# Reading a Helical Binder Against CbpM, Mutation by Mutation

Our target is the chaperone modulatory protein CbpM from *Halioglobus* sp., possibly one domain of it. CbpM proteins are known as partners of the bacterial co-chaperone CbpA.

Target sequence: MIQVTVAEFCEREGVDDELVLTLVELEIARPIAGADVREWVFDATGAHWLEKALRLQRELELEWEAVGILVDLMRQRESLRRENAALRQRLQRFLAD

The binder is an 84-residue helical miniprotein.

Starting sequence: DREEYYIKILQRAFDYLERKGGDDDSAEDVAEALLSVAAIAQLSDSGDLKGVALEILQKVKEQGLFDPDSEEELDEVIEALQSF

The two are predicted to dock like this:
């Protein structure tokens, strides 16, 4: 399983750990380990959303509060789309038989 | 005010997609953001939010700024926003 430390994420993205703390407080990602921000570790899913949040903020020039709201919506949309696809796949069996 | 953020996101996402086109790595994320906010707009009681969302989605469709995989969802949201 791929894990990313705060130090690795900050070096890769060119940000400091204070920003990572802000992103966690906005619930953009949730650390899987660590007692405080400098010790935090994220799994691949958490790192993915942190990266996506940074890109969206940079490209759209949004306040971080707006980014938090946006990421929450995007995750909800992805979840609903996944559920819809699963339901469609189950119903498709009745057309094949 | 969340509505103010929604309108801002819709406008800036469209501006980004129109400027950059569809080949940038960030364009996929921006398109997903646009659809996510538009999906919420269809559930809103706000005519202003619904109007902005509909106008932007129609422009995105006319300009072919979305990947074909997302076009079905785009059409569904446009249809919902046109219905009362």
């Amino acid at each position: 399983m791929i894990q990313v430390t705060v130090a690795e994420f900050c070096e890769r993205e060119g940000v400091d750990d204070e920003l990572v703390l802000t992103l966690v407080e906005l619930e953009i990602a949730r650390p899987i380990a660590g007692a405080d921000v400098r010790e935090w570790v994220f799994d691949a899913t958490g790192a993915h959303w942190l990266e996506k949040a940074l890109r969206l903020q940079r490209e759209l020039e949004l306040e971080w509060e707006a980014v938090g709201i946006l990421v929450d919506l995007m995750r909800q949309r992805e979840s609903l789309r996944r559920e819809n696809a699963a339901l469609r796949q189950r119903l498709q069996r009745f057309l094949a038989d | 005010d969340r509505e103010e953020y929604y309108i801002k996101i819709l406008q800036r996402a469209f501006d980004y997609l129109e400027r950059k086109g569809g080949d940038d790595d960030s364009a996929e994320d921006v398109a997903e953001a646009l659809l996510s906010v538009a999906a919420i707009a269809q559930l809103s009681d706000s005519g202003d939010l619904k109007g902005v969302a509909l106008e932007i989605l129609q422009k995105v469709k006319e300009q072919g700024l979305f990947d074909p995989d997302s076009e079905e969802e785009l059409d569904e949201v446009i249809e919902a926003l046109q219905s009362f």

Every structure and binding effect below is a computed estimate, and only experiments could confirm it.

The starting design lays helices 1 and 2 across the target. Binder Y5, Y6 and I9 on helix 1 cover a greasy patch around target I69, L70 and L73, while R12 and Y16 reach target L60 and E59. On helix 2, A33, S36 and I40 face target L70, L73 and M74. Charge frames this core: binder D29 and E32 pair with target K52, D29 also with R55, and E73 on helix 4 with target R77 and R81.

Each candidate is built on the baseline, the best design so far. Its mutations are kept together if it is predicted to do better, and dropped together otherwise.

## R12Y/A33L

As long as R12Y/A33L is included, the binder is predicted to underperform the baseline by a wide margin, so the baseline stands. R12, on helix 1, hydrogen-bonds to the backbone of target L60 and E61. A33, on helix 2, is a small residue against target L70 and M74. The model finds no clear placement for either new side chain. Both add bulk or a ring where the fit was close, which may be the trouble, but the two cannot be separated.

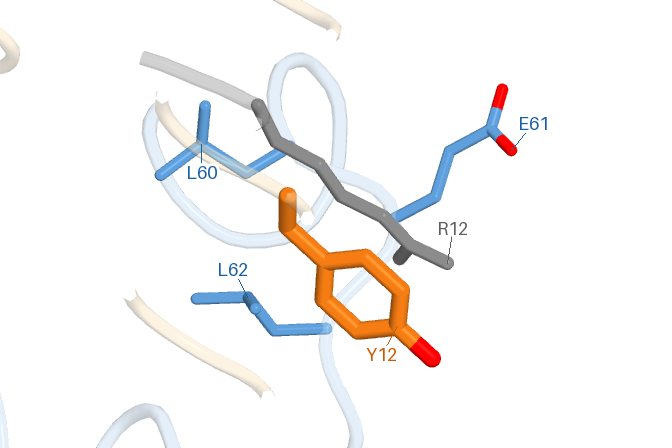
Close-up of R12Y near target L60, E61 and L62, with the old side chain gray, the new one orange and the target's residues blue. Here and below, any dashes link polar atoms that lie close in one sampled model; the text counts only contacts that most of the models share.

## I9D/Y16H

Scored I9D/Y16H. Predicted verdict: a large loss, and neither mutation is kept. Both sit on helix 1. I9 rests against target L62 and L70, and Y16 hydrogen-bonds to target E59 while lying against it. No reliable pose emerges for the candidate. A likely contributor is I9D, which sets a charged side chain against greasy neighbors.

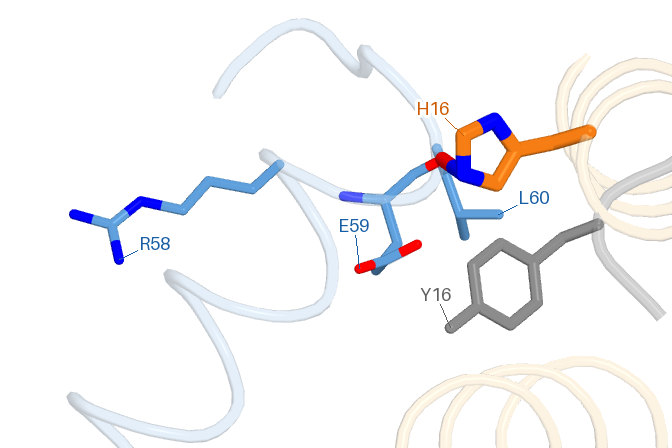
Close-up of Y16H near target R58, E59 and L60.

## E32K/I40L/E72Q/E73R

According to the prediction, the E32K/I40L/E72Q/E73R variant binds the target far worse than the baseline, which remains in place. On helix 2, E32 pairs with target K52; as lysine it sits near target R81, like charge facing like. L40 still covers target L73. On helix 4, position 72 has no steady contact before or after, while R73 gives up the salt bridges to target R77 and R81. The two charge reversals beside a basic surface probably hurt, though the candidate does not test them separately.

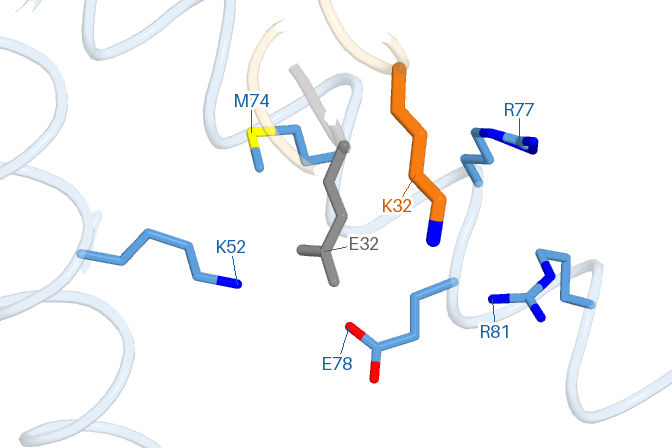
Close-up of E32K near target K52, M74, R77, E78 and R81.

## Y6I/I9W/A13W/S26R

Y6I/I9W/A13W/S26R vs. the baseline (predicted binding): a large advantage to the baseline, which is unchanged. On helix 1, I6 only grazes target L73, where Y6 covered I69 and L73. W9 moves from target L62 and L70 to A66 and I69, and W13 now presses on L60 and L70, where A13 had little contact. On helix 2, R26 stays against target E59. Neighboring Y5 loses its hold on target E65 and A66. The added tryptophan bulk may have disturbed helix 1, but four mutations share the result.

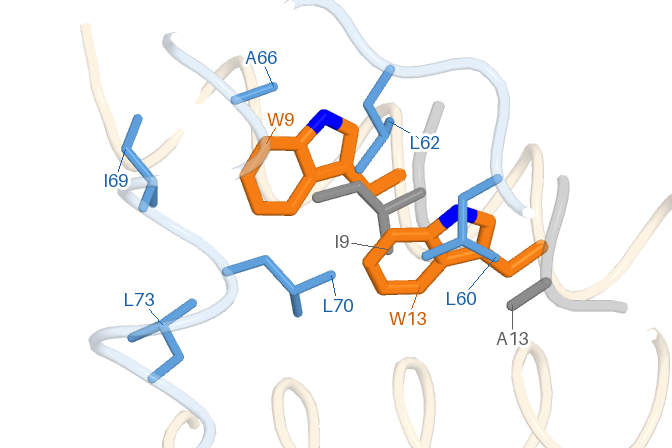
Close-up of I9W and A13W near target L60, L62, A66, I69, L70 and L73.

## Y5L/L35A/S36V/E73A

Y5L/L35A/S36V/E73A in the binder, when compared with the baseline, produces roughly equivalent predicted binding, so nothing is carried forward. L5, on helix 1, keeps target A66 and I69 but loses the hydrogen bond to E65. On helix 2, A35 is too short to do more than brush target R77, while V36 holds L73 and M74 and adds R77. On helix 4, A73 drops the salt bridges to R77 and R81. The extra greasy contact from V36 may offset some of these losses.

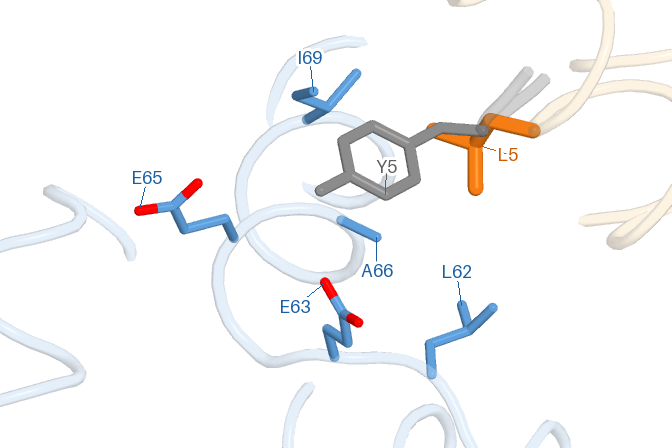
Close-up of Y5L near target L62, E63, E65, A66 and I69.

## E32W/A33K

As long as E32W/A33K is included, the binder is expected to fall far behind the baseline, and the earlier residues stay. These helix 2 neighbors do different jobs: E32 pairs with target K52, and A33 nestles against L70 and M74. The candidate has no dependable pose, so its new contacts cannot be read. Lysine at 33 would bring charge to a nonpolar spot, a plausible problem, but W32 changes alongside it.

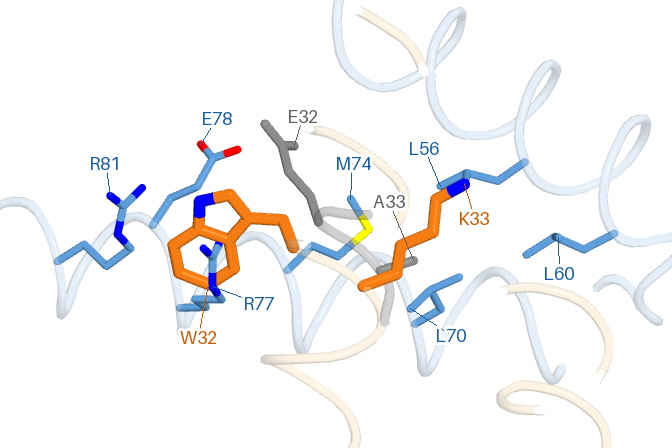
Close-up of A33K and E32W, laid onto the earlier design's pose, near target L56, L60, L70, M74, R77, E78 and R81.

## K8R/D29S/V37K/E76I

Scored K8R/D29S/V37K/E76I. Predicted verdict: a large loss, with the baseline retained. K8, on helix 1, pairs with target E63 and lies against L62. D29, on helix 2, pairs with target K52 and R55. V37, also on helix 2, lightly meets L70 and L73, and E76 on helix 4 has no steady contact. The modelled complex is too uncertain to show what replaces them. D29S removes a negative charge opposite two basic residues, which may matter, but four changes are entangled.

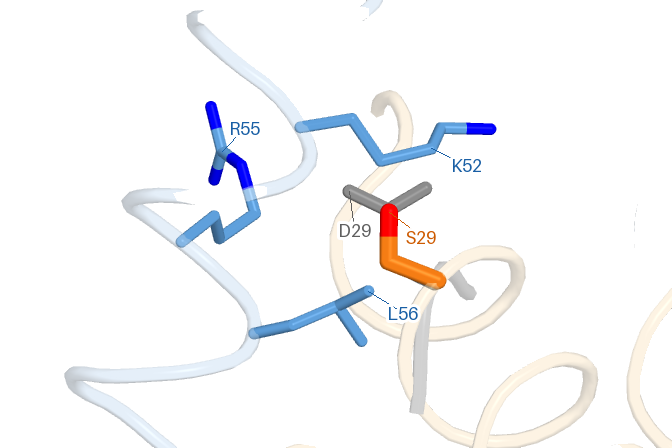
Close-up of D29S near target K52, R55 and L56.

## R2K/E73Q

According to the prediction, the R2K/E73Q variant binds the target about as well as the baseline, so the baseline is kept. In the loop before helix 1, K2 lies against target I69 just as R2 did. On helix 4, Q73 trades salt bridges to target R77 and R81 for hydrogen bonds to the same pair. Glutamine is uncharged but still polar, which probably explains why the link survives.

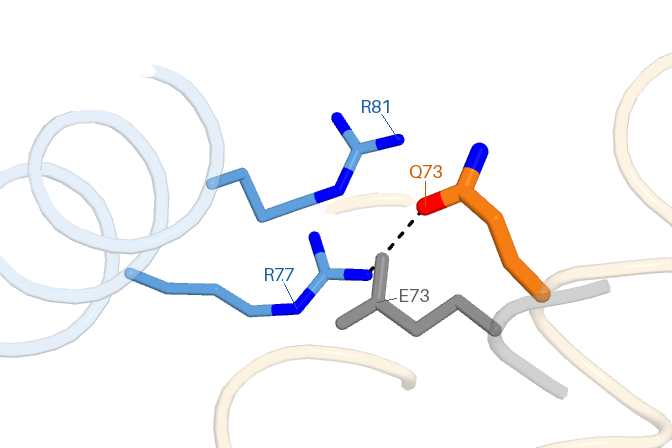
Close-up of E73Q near target R77 and R81.

## R2H/R12N/Y16F/I40F

R2H/R12N/Y16F/I40F vs. the baseline (predicted binding): a plain advantage to the variant. All four mutations carry forward. In the loop, H2 keeps target I69. On helix 1, N12 still hydrogen-bonds to the backbone of L60, though no longer to E61, and F16 keeps its contact with E59 without the hydrogen bond. On helix 2, F40 covers target L73 as I40 did. Y5 gains a hydrogen bond to E63 as K8 loses its salt bridge there. These contacts do not clearly explain the gain, and no single mutation can claim it.

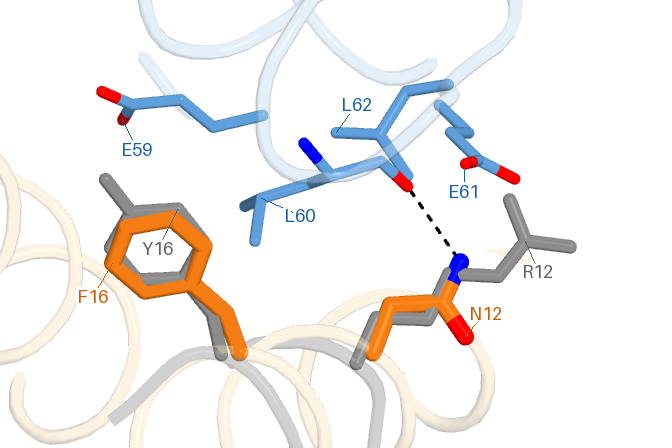
Close-up of R12N and Y16F near target E59, L60, E61 and L62.

## Y5H/V30A/S36T/E73D

Y5H/V30A/S36T/E73D in the binder, when compared with the new baseline, produces nearly equivalent predicted binding; the baseline stays. On helix 1, H5 loses hydrogen bonds to target E63 and E65 but still covers E65, A66 and I69. On helix 2, A30 has little left of V30's contact with L60, and T36 keeps S36's neighbors L73, M74 and R77. On helix 4, the shorter D73 holds R81 but not R77. Much of the packing persists, which may be why the result barely moves.

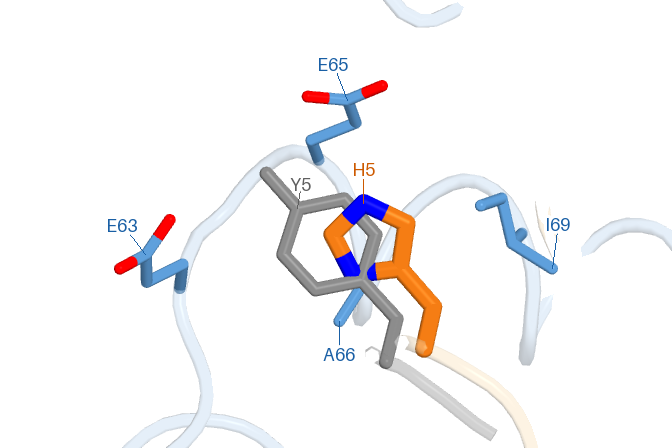
Close-up of Y5H near target E63, E65, A66 and I69.

## K8H/A13R

As long as K8H/A13R is included, the binder is predicted to trail the baseline by a wide margin, and both mutations are discarded. Both positions are on helix 1. K8 lies along target L62, and A13 lightly meets L60. The candidate yields no trustworthy pose. Arginine is long and charged where alanine sat near a leucine, a possible cause, though K8H may share the blame.

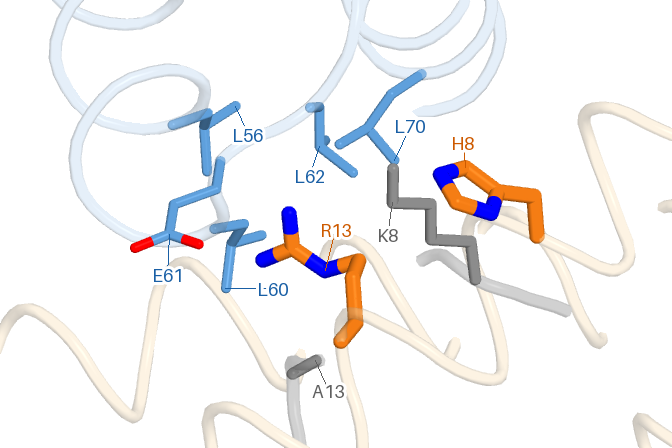
Close-up of A13R and K8H near target L56, L60, E61, L62 and L70.

## F16Y/E32W

Scored F16Y/E32W. Predicted verdict: neutral, so the baseline is unchanged. On helix 1, Y16 rests against target E59 as F16 does. On helix 2, W32 abandons the salt bridge to target K52, covers M74, R77, E78 and R81, and hydrogen-bonds to the backbone of M74. Broad aromatic contact may make up for the lost charge pair. E32W also appeared beside A33K in a candidate that fell far behind, so tryptophan here is not harmful in every setting.

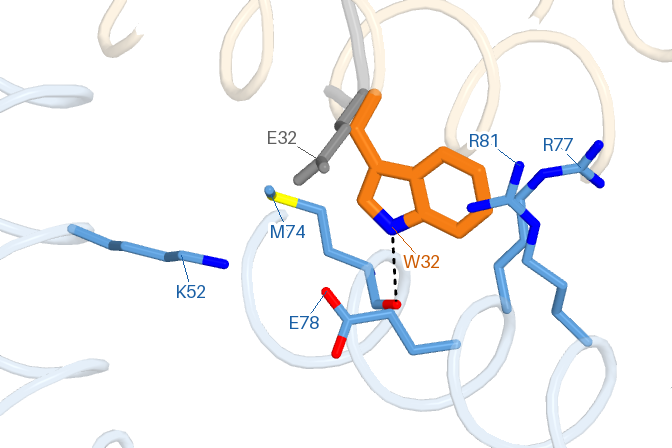
Close-up of E32W near target K52, M74, R77, E78 and R81.

## S26Y/A33W/L35Q/E73G

According to the prediction, the S26Y/A33W/L35Q/E73G variant binds the target worse than the baseline, which is retained. On helix 2, Y26 swaps a hydrogen bond with target E59 for contact with R55 and E59, and W33 spreads from L70 to L56 and M74. Q35 lets go of R77, and on helix 4 G73, with no side chain to reach out, loses R77 and R81. Lost anchoring at those arginines may outweigh the wider contact of W33, though the mutations are not isolated.

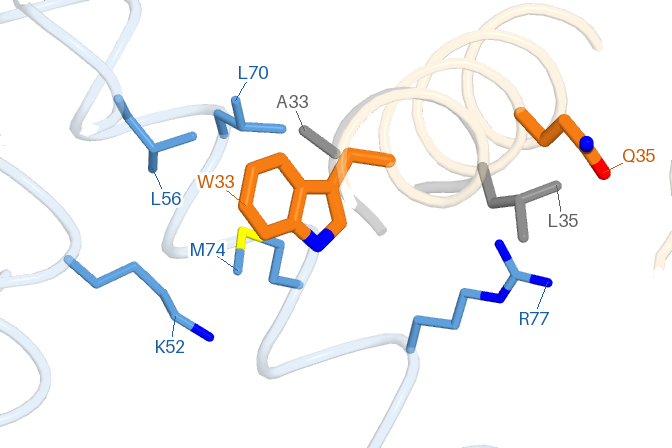
Close-up of A33W and L35Q near target K52, L56, L70, M74 and R77.

## H2W/N12I/E32Q/E73Q

H2W/N12I/E32Q/E73Q vs. the baseline (predicted binding): a large advantage to the baseline, so none of the four is adopted. W2, in the loop, loses target I69. On helix 1, I12 still touches L60 but cannot make N12's side-chain hydrogen bond to its backbone. On helix 2, Q32 gives up the K52 salt bridge for a hydrogen bond to R77; on helix 4, Q73 hydrogen-bonds to R77 and rests against R81. Losing two negative charges near basic residues may weaken the attraction, but E73Q was tolerated alongside R2K.

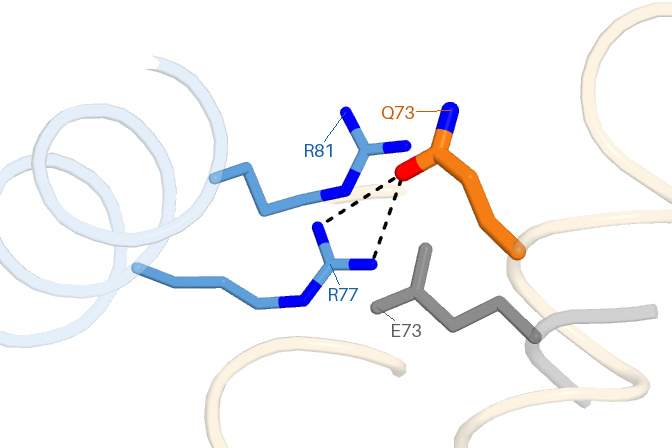
Close-up of E73Q near target R77 and R81.

## S36M/E73D

S36M/E73D in the binder, when compared with the baseline, produces much looser predicted binding, and the baseline holds. On helix 2, M36 touches the same target residues as S36: L73, M74 and R77. On helix 4, D73 loses R77 and R81. Meanwhile Y6 and F40 both come away from L73. The larger methionine may crowd them. E73D was tolerated in an earlier group, which shifts some suspicion to S36M without proving it.

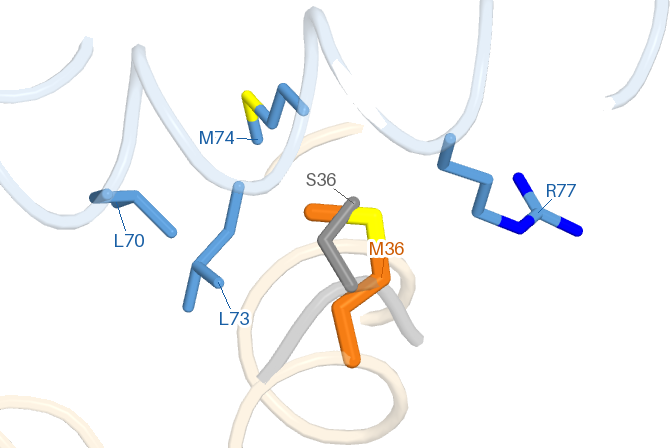
Close-up of S36M near target L70, L73, M74 and R77.

## Y5V/Y6F/F16D/A33S

As long as Y5V/Y6F/F16D/A33S is included, the binder is expected to underperform the baseline, so it is set aside. On helix 1, V5 keeps only target A66 of Y5's neighbors, F6 retains I69 and L73, and D16 faces E59 with the same charge. On helix 2, S33 holds L70 and adds M74. Repulsion between D16 and E59 is one plausible cost, alongside the shrunken contact at position 5.

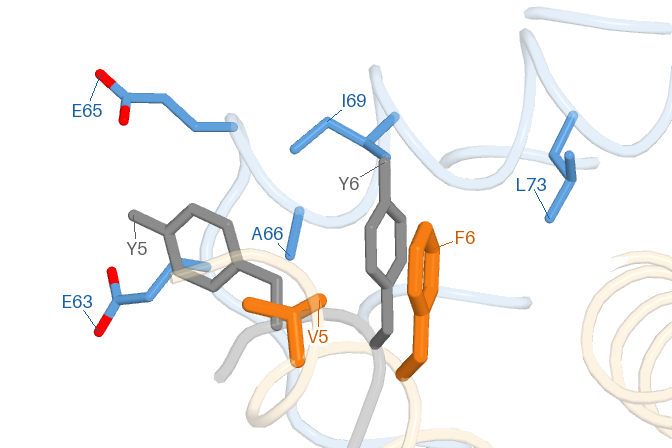
Close-up of Y5V and Y6F near target E63, E65, A66, I69 and L73.

## Y6K/D48E

Scored Y6K/D48E. Predicted verdict: a plain gain, and both mutations join the baseline. On helix 1, K6 merely skims target I69 and L73, which Y6 had covered. On helix 3, position 48 has no steady target contact as either residue, and its negative charge is preserved. Elsewhere F40 extends to target Q76, R77 and L80. That wider aromatic contact may help, but the contacts do not show how either mutation brings it about.

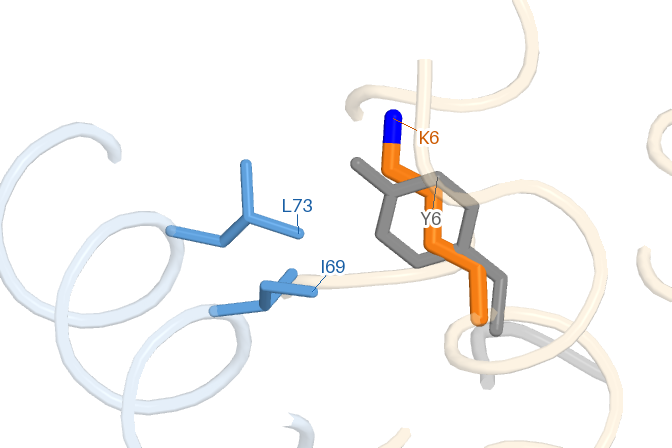
Close-up of Y6K near target I69 and L73.

## D29Q/V30F

According to the prediction, the D29Q/V30F variant binds the target no differently, to any clear degree, from the baseline, which stays. These are neighbors on helix 2. Q29 loses the salt bridges to target K52 and R55, leaving only faint contact, and E32 also loses K52. F30 reaches beyond L60 to L56 and E59. The larger nonpolar surface may compensate for the missing charge pairs.

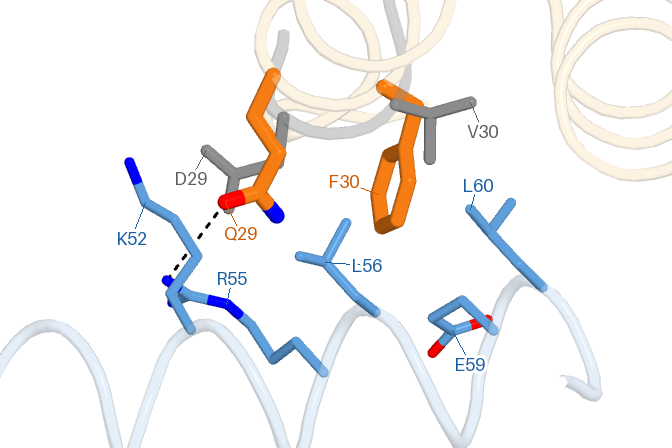
Close-up of D29Q and V30F near target K52, R55, L56, E59 and L60.

## K6R/A13I/F16L/V30I

K6R/A13I/F16L/V30I vs. the baseline (predicted binding): close to a tie, so the baseline is not replaced. On helix 1, R6 makes firmer contact with target L73, I13 stays against L60 as A13 does, and L16 keeps E59 while adding L60. On helix 2, I30 holds L60 like V30. Charge is conserved at 6 and the other residues remain nonpolar, which may be why so little changes.

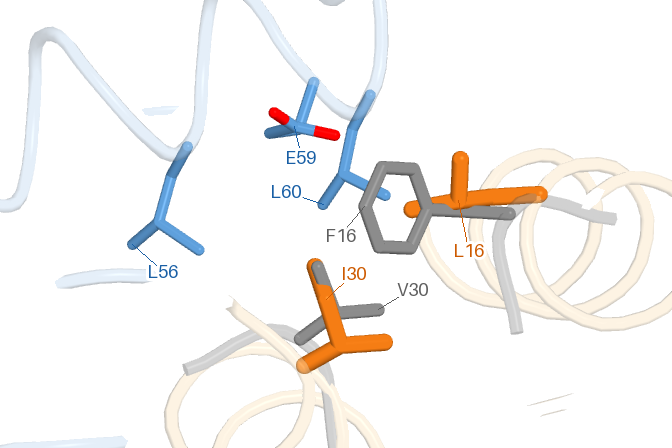
Close-up of V30I and F16L near target L56, E59 and L60.

## The final design

The best design overall is the baseline carrying R2H/Y6K/R12N/Y16F/I40F/D48E. It is predicted to bind better than the starting design, with a confidently modelled interface.

Final sequence: DHEEYKIKILQNAFDFLERKGGDDDSAEDVAEALLSVAAFAQLSDSGELKGVALEILQKVKEQGLFDPDSEEELDEVIEALQSF

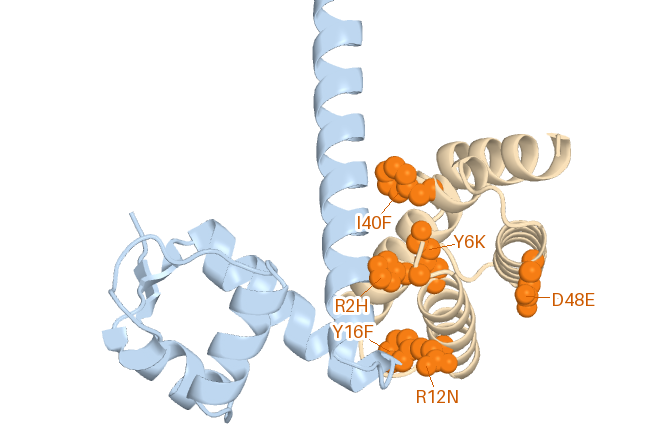
The whole final complex, with the target pale blue, the binder pale orange, and side chains that differ from the start shown as orange spheres.

## What this target wants from a binder

The predictions favor a nonpolar core framed by well-placed charge. On helix 1, I9 serves target L62 and L70; both groups that replaced it, with aspartate or tryptophan, fell far behind. Position 5 is more forgiving: leucine and histidine appeared in near-ties, valine in a weaker group. At 12, a small polar side chain that hydrogen-bonds to the backbone of target L60 looks suitable. At 16, facing target E59, phenylalanine, tyrosine and leucine are all compatible with good predicted binding, while aspartate is best avoided.

On helix 2, keep 33 small and nonpolar: leucine, lysine, tryptophan and serine all came in losing groups, though never alone. Position 30 accepts alanine, valine, isoleucine or phenylalanine near target L60. At 36, serine, threonine and valine fare better than methionine. Phenylalanine at 40 suits the surface from target L73 to L80.

For the basic residues K52, R55, R77 and R81, acidic side chains at 29, 32 and 73 are sensible defaults, not absolute needs: glutamine at 29, tryptophan at 32, and alanine, glutamine or aspartate at 73 each appeared in a near-tie. Positive charge at 32 or 73 is a poor bet.

Lysine at 6 is a reminder that covering more greasy surface is not always predicted to be better. Since most mutations were tested in groups, these are preferences to test, not rules.